Biochemist: The target is an OmpA-like domain-containing protein from Flavobacterium: MKNINFYQNTFAITPESNEALNDLLFVMQNNPTLKIEIQGHICCVSSDRRKLSLERAKQVRRFLAAKGIELTRVSVTGFGINHPIYPIPEANEEQAAANRRVEIEILSK

The starting nanobody, numbered sequentially, is: QVQLVESGGGLVQAGGSLRLSCAASGFTTDVWRMEWYRQAPGKEREGVARILEEGHGTRYADSVKGRFTISRDNAKNTVYLQMNSLKPEDTAVYYCNVLYPTNSGLLFSYWGQGTQVTVSA

Modelled complex:
């Protein structure tokens, strides 16, 4: 999976995520009225760690802001383990990696 | 030009059935997750049902378990919500939400416009 991803138990974005980050930047630059919500998620643990999921979303927002995207166009939230793609505990690492993600909700165009 | 087209809403008597559809088009990859939400007047939007890619399962709100069934047709990128044993409490605007990965792995979600379901006593 080529999503915007993170090293396990961190909010450090993996180098493999650079293509997706640049594509998000391109979308935001070419659609100047677009507003989004970046939604962070975590995998693996049974306890809710909304702080980590929020920091993941903030890290993506920091990337956009550093490239000139206005912060008023980008809100962030963290869902912890509350909206998994696959049930936790996951069956394998592929499912865990899928849960460990950000989602980009389109708020307005 | 991503488009979501919801259909199948309407007026039905309590105990009746409706089948909602949400057809997704304009995506460059297969839709990864499809969900139904609903919003009754004066209430917050709530999740109703979710379906993932084939073989990865479904989830339902407790209030609709055993009455509603979500399914998908991957060839048409369409999700269905079969609603049986409808109650007046099911009255709401029903929205679909889709999650898809772009070729670079961005996970975008989009909302449909909604379809009204009204269940009379």
């Amino acid at each position: 999976m080529k999503n915007i991803n993170f090293y396990q138990n961190t909010f450090a974005i993996t180098p493999e995520s650079n293509e997706a980050l640049n594509d998000l930047l391109f979308v935001m630059q070419n659609n100047p009225t677009l507003k989004i919500e970046i939604q962070g998620h975590i995998c693996c643990v049974s306890s809710d760690r909304r702080k980590l999921s929020l920091e993941r979303a903030k890290q993506v927002r920091r990337f956009l802001a550093a490239k000139g995207i206005e912060l008023t166009r980008v809100s962030v939230t963290g869902f912890g383990i509350n909206h998994p793609i696959y049930p936790i505990p996951e069956a394998n690492e592929e499912q865990a990696a899928a849960n460990r993600r950000v989602e980009i909700e389109i708020l307005s165009k | 030009q991503v488009q979501l087209v919801e259909s199948g809403g309407g007026l039905v008597q309590a105990g009746g059935s409706l089948r909602l559809s949400c057809a997704a088009s304009g995506f460059t990859t297969d839709v990864w997750r499809m969900e139904w939400y609903r919003q009754a007047p004066g209430k917050e939007r709530e999740g109703v049902a979710r379906i993932l890619e084939e073989g990865h399962g479904t989830r339902y709100a407790d209030s609709v378990k055993g009455r509603f069934t979500i399914s998908r047709d991957n060839a048409k990128n369409t999700v269905y919500l079969q609603m049986n044993s409808l109650k007046p409490e099911d009255t709401a605007v029903y929205y679909c939400n889709v999650l898809y990965p772009t070729n670079s792995g961005l996970l975008f979600s989009y909302w449909g416009q909604g379809t009204q379901v009204t269940v009379s006593a």

Structural biologist: Every structure and outcome here is computed, and none has been confirmed by experiment.

Biochemist: Tell me whether the binder swaps S104I and Y110P affect binding.

Structural biologist: They seem to: predicted binding weakens sharply. In CDR3, S104 hydrogen-bonds to target D23 and Y110 rests against target I106. The variant cannot be placed reliably. Isoleucine cannot make that bond, and proline may distort the neighbouring backbone pairing, so either could be responsible.

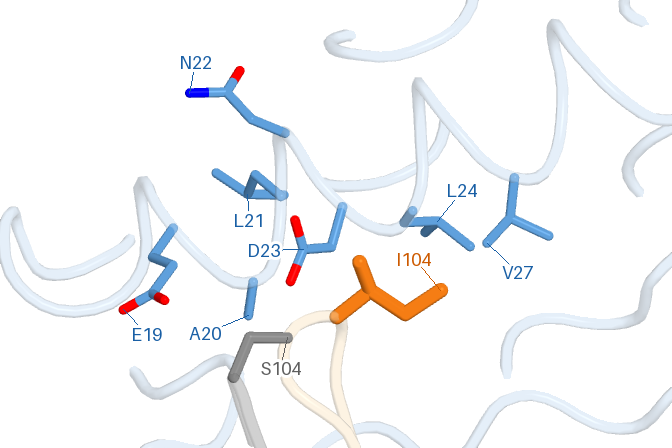
S104I is overlaid on the earlier pose near target E19 and D23, with the old side chain gray, the new orange and the target's residues blue. The close-ups each come from a single predicted structure, whose polar contacts are dashed; a bond that most other predictions lack is treated as absent in the text.

Biochemist: Relative to the current lead, is L99V with L106I tighter or looser?

Structural biologist: Neither; predicted affinity is about the same, so the lead stays. The shorter V99 only grazes target E103, while I106 keeps target L24 and trades I4 for A20, D23 and I104. Losses and gains may cancel.

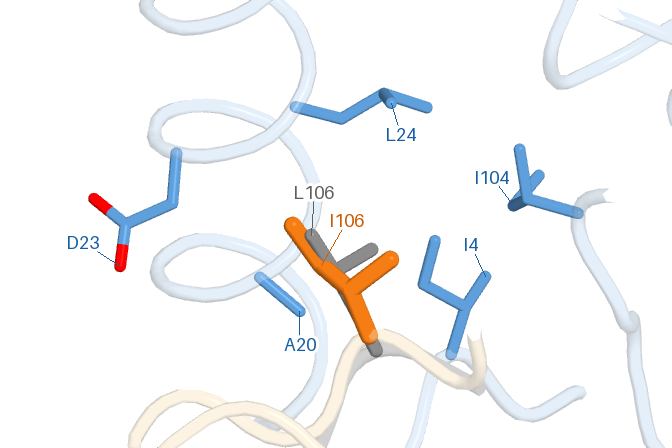
L106I is shown among target I4, A20, D23, L24 and I104.

Biochemist: Does R50W with G105R weaken or strengthen the association?

Structural biologist: It weakens it greatly in the prediction, leaving no dependable pose. Binder R50 hydrogen-bonds to the backbone of target P84, and G105 skims target K2, N3 and I4. An arginine there might be crowded, or repelled by that lysine.

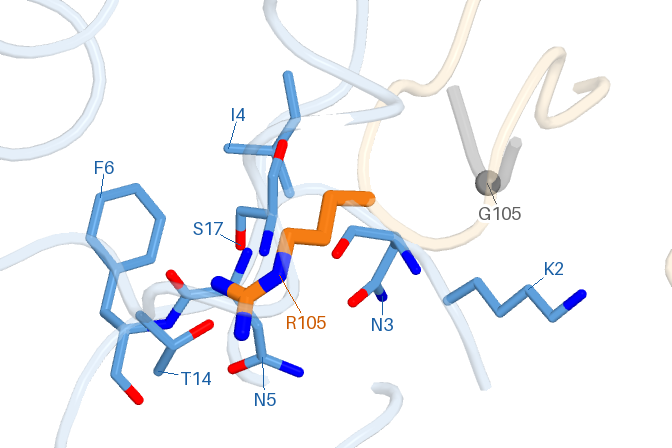
G105R is overlaid on the earlier pose beside target K2, N3 and I4.

Biochemist: Should I prioritize L107S with S109Y?

Structural biologist: No, predicted binding falls steeply. Both positions pair their backbones with the target strand around I104, and L107 also lies against target N3, R101 and E103. No clear pose emerges. Serine may give up that packing, or tyrosine may crowd the strand.

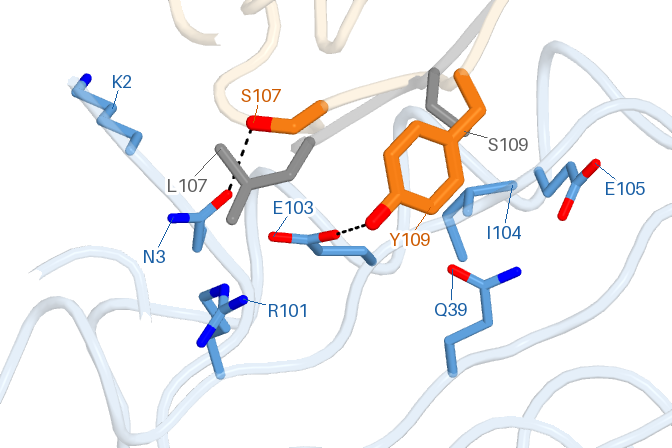
L107S and S109Y are shown with target N3, R101, E103 and I104.

Biochemist: Good or bad for binding: L99N with L107K?

Structural biologist: Bad, as modelled. N99 gains a hydrogen bond to target E103, but K107 retains only its backbone bond to target I104. The new polar contact apparently cannot repay the lost leucine packing.

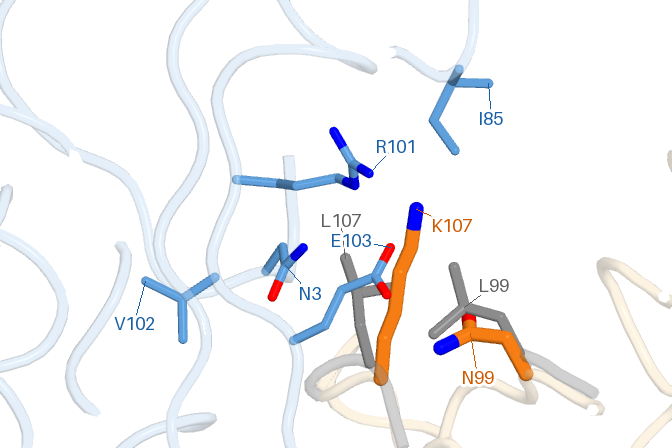
L99N and L107K appear with target N3, R101 and E103.

Biochemist: Tell me whether L52G with S104D changes binding.

Structural biologist: It seems to: computed binding is far weaker, and the placement is uncertain. Glycine removes the side chain that covers target I85, while aspartate brings negative charge toward target E19 and D23. Both plausibly hurt.

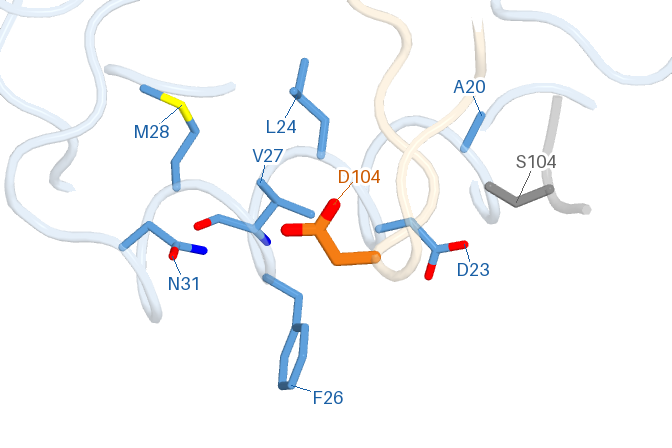
S104D is overlaid on the earlier pose near target A20, D23 and L24.

Biochemist: Is D30R with R50Q tighter or looser than the current lead?

Structural biologist: Tighter, by prediction, and both swaps carry forward. Q50 loses arginine's hydrogen bond to the backbone of target P84, but binder R59 takes it over, and S109 gains contact with target E105. Position 30, in CDR1, makes no lasting contact before or after, so the contacts don't fully explain the gain.

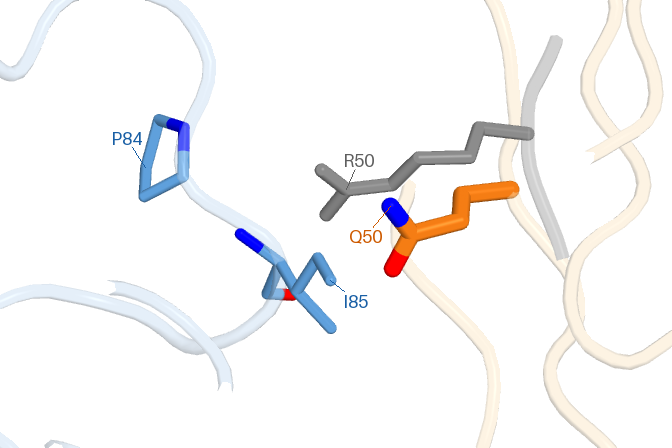
R50Q is shown beside target P84 and I85.

Biochemist: Does F108I with S109L weaken or strengthen the association?

Structural biologist: It strengthens the modelled association, making this the current lead. L109 lies against target E105, perhaps covering it better than serine does. Yet I108 loses contact with target I104, L109 loses the backbone bond to target I106, and binder E35 loses a hydrogen bond to target H83. The reason for the gain is unclear.

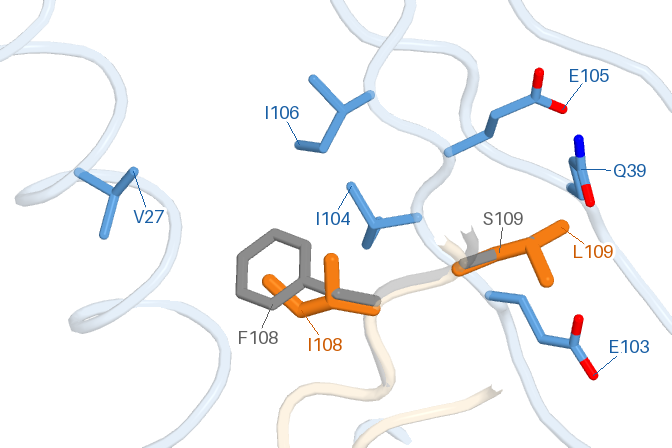
F108I and S109L are shown along target I104, E105 and I106.

Biochemist: Should I prioritize L52V with L107F?

Structural biologist: No, expected binding falls. F107 keeps leucine's contacts and adds target M1, but V52 hardly reaches target I85 and Y86, which L52 covers. Shortening that CDR2 side chain is the likelier cost, although this step doesn't isolate it.

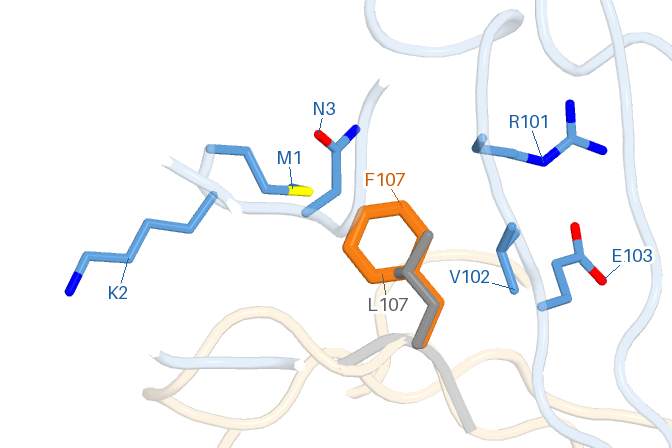
L107F appears with target M1, N3 and R101.

Biochemist: Good or bad: L52E with S104K?

Structural biologist: Very bad in the prediction, with no trustworthy pose. Glutamate puts a charge against the hydrophobic patch of target I85 and Y86. Lysine complements target D23 in charge, but may be too long for the serine's place.

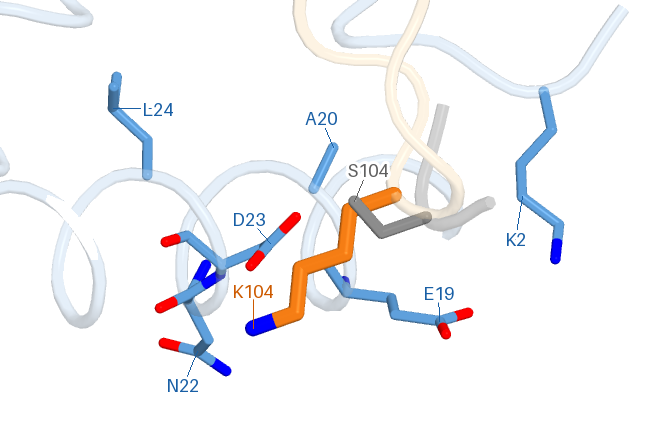
S104K is overlaid on the earlier pose near target E19 and D23.

Biochemist: Tell me whether S104Y with L107Y affects binding.

Structural biologist: It seems to: predicted binding drops heavily, and the binder finds no settled position. Tyrosine may be too bulky where S104 meets the target helix at E19 and D23. At 107, its hydroxyl may sit poorly where leucine touches target N3 and R101.

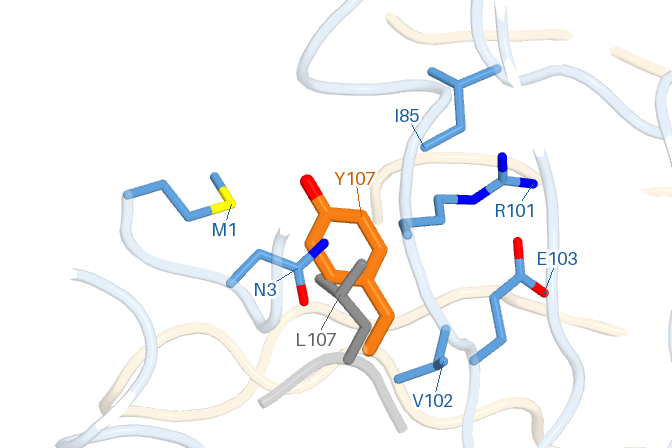
L107Y is shown with target M1, N3, R101 and E103.

Biochemist: Is G105L with I108K tighter or looser than the current lead?

Structural biologist: Far looser, as computed, with no reliable placement. G105 lies close to target K2, N3, I4 and A20, where leucine may not fit. Lysine at 108 replaces a hydrophobic partner of target I106 with a charged one.

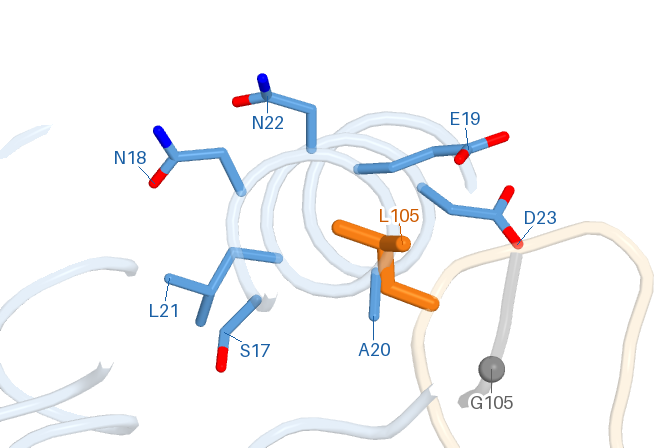
G105L is overlaid on the earlier pose near target E19, A20 and D23.

Biochemist: Does L99H with L106E weaken or strengthen the association?

Structural biologist: It is predicted to weaken it severely, and the pose is unresolved. L106 nestles against target L24 and I104, where burying a carboxylate would probably be costly. Histidine could also disturb the contact between binder position 99 and target E103.

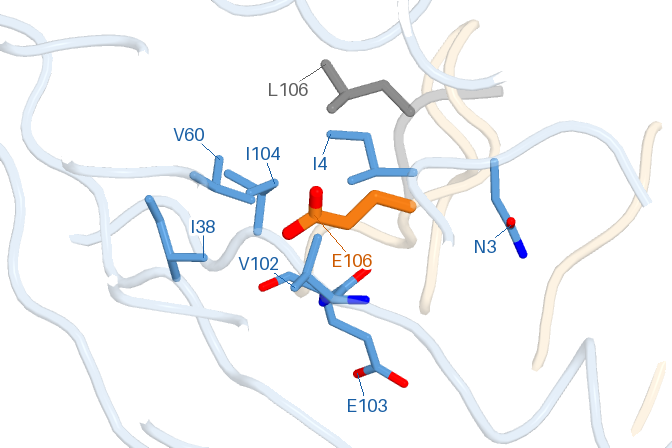
L106E is overlaid on the earlier pose near target I4, V102 and I104.

Biochemist: Should I prioritize S104R with G105A?

Structural biologist: No, modelled binding falls. R104 forms a salt bridge with target D23 but leaves E19, and A105 touches target K2. Those new contacts look attractive, so I suspect the loop simply fits better with small serine and flexible glycine.

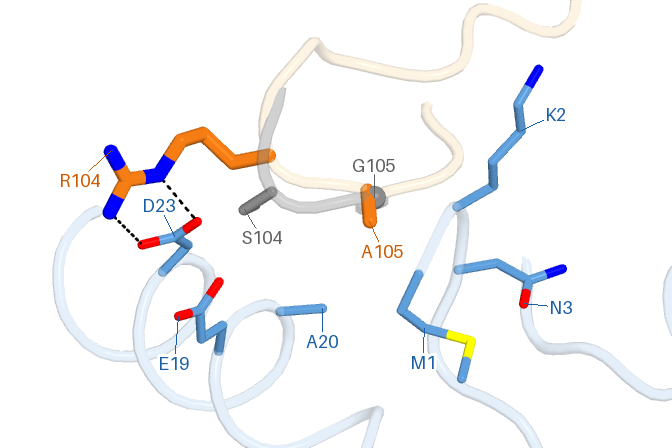
S104R and G105A appear with target K2, E19 and D23.

Biochemist: Good or bad: L107W with I108F?

Structural biologist: Good, by prediction, and this becomes the current lead. W107 gives up target R101 but lies against M1 and N3 and hydrogen-bonds to the backbone of K2; its indole offers both a broad face and a donor. The restored F108 spans target I104 and I106, and L109 regains its backbone bond to target I106. Either swap may contribute.

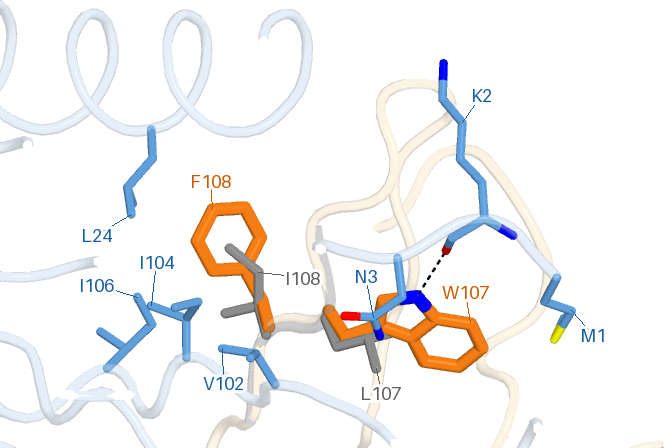
L107W and I108F are shown with target M1, K2, N3, I104 and I106.

Biochemist: Tell me whether W107S with L109S affects binding.

Structural biologist: It seems to: predicted binding weakens drastically, with no credible pose. Serine lacks the ring that covers target M1 and N3, and at 109 offers less surface to target E105. Earlier leads dock with S109, and one differs from this variant only in having L107, which points to the loss of bulk at 107.

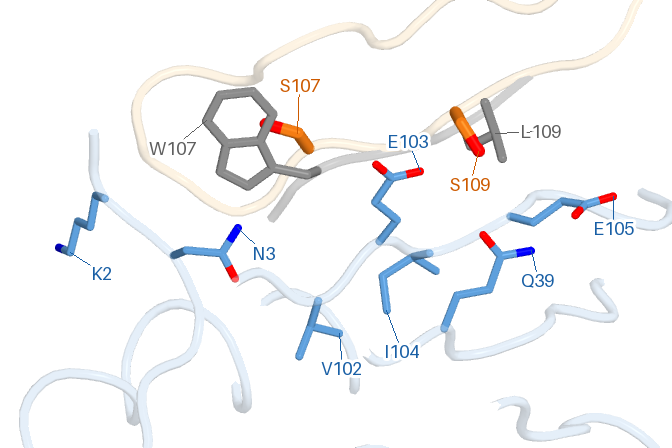
W107S and L109S are overlaid on the earlier pose near target K2, N3 and E105.

Biochemist: Is P101R with F108L tighter or looser than the current lead?

Structural biologist: Looser, as modelled. Unlike proline, binder R101 reaches target M1 and the backbone of K2. However, L108 loses target I106, and binder R33 loses its salt bridge to target E103. These losses may outweigh the contacts gained here and elsewhere.

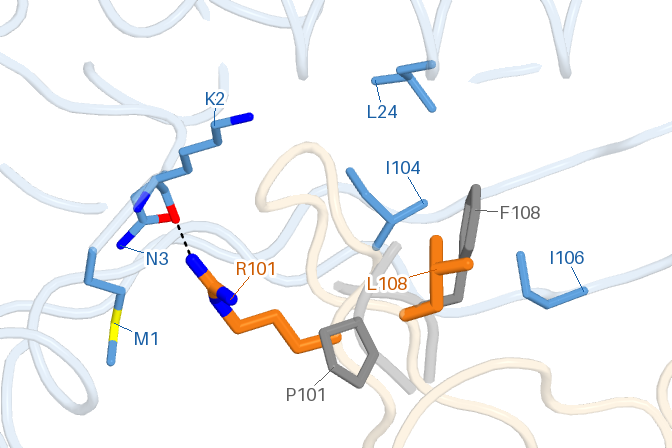
P101R and F108L appear with target M1, K2, I104 and I106.

Biochemist: Which design is best overall?

Structural biologist: The one carrying D30R, R50Q, L107W and S109L, which has a confidently modelled interface and is predicted to bind far better than the start: QVQLVESGGGLVQAGGSLRLSCAASGFTTRVWRMEWYRQAPGKEREGVAQILEEGHGTRYADSVKGRFTISRDNAKNTVYLQMNSLKPEDTAVYYCNVLYPTNSGLWFLYWGQGTQVTVSA

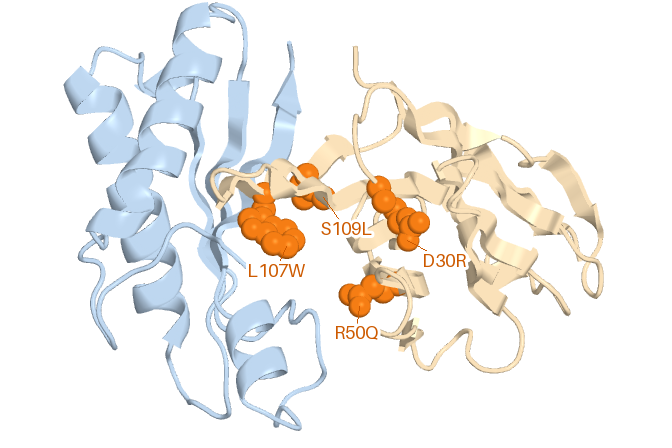
The whole final complex shows the target in pale blue and the binder in pale orange, with side chains that differ from the start as orange spheres.

Biochemist: What does this target want from a binder?

Structural biologist: The predictions favor a CDR3 whose backbone at 107 and 109 pairs with the target strand at I104 and I106. Around that pairing they favor hydrophobic side chains: leucine or isoleucine at 106 against target L24, tryptophan at 107 by the target's N-terminus, phenylalanine at 108 over the strand, and leucine at 109 beside target E105. They also favor keeping small S104 bonded to target D23, glycine at 105, L52 on target I85 and Y86, and L99 and R33 at target E103.

They disfavor larger residues at 104 and 105, shrinking 52 or 107, proline at 110, and charges at 52 or 106 to 108. Because the swaps come in pairs, most of these single-position preferences remain inferences.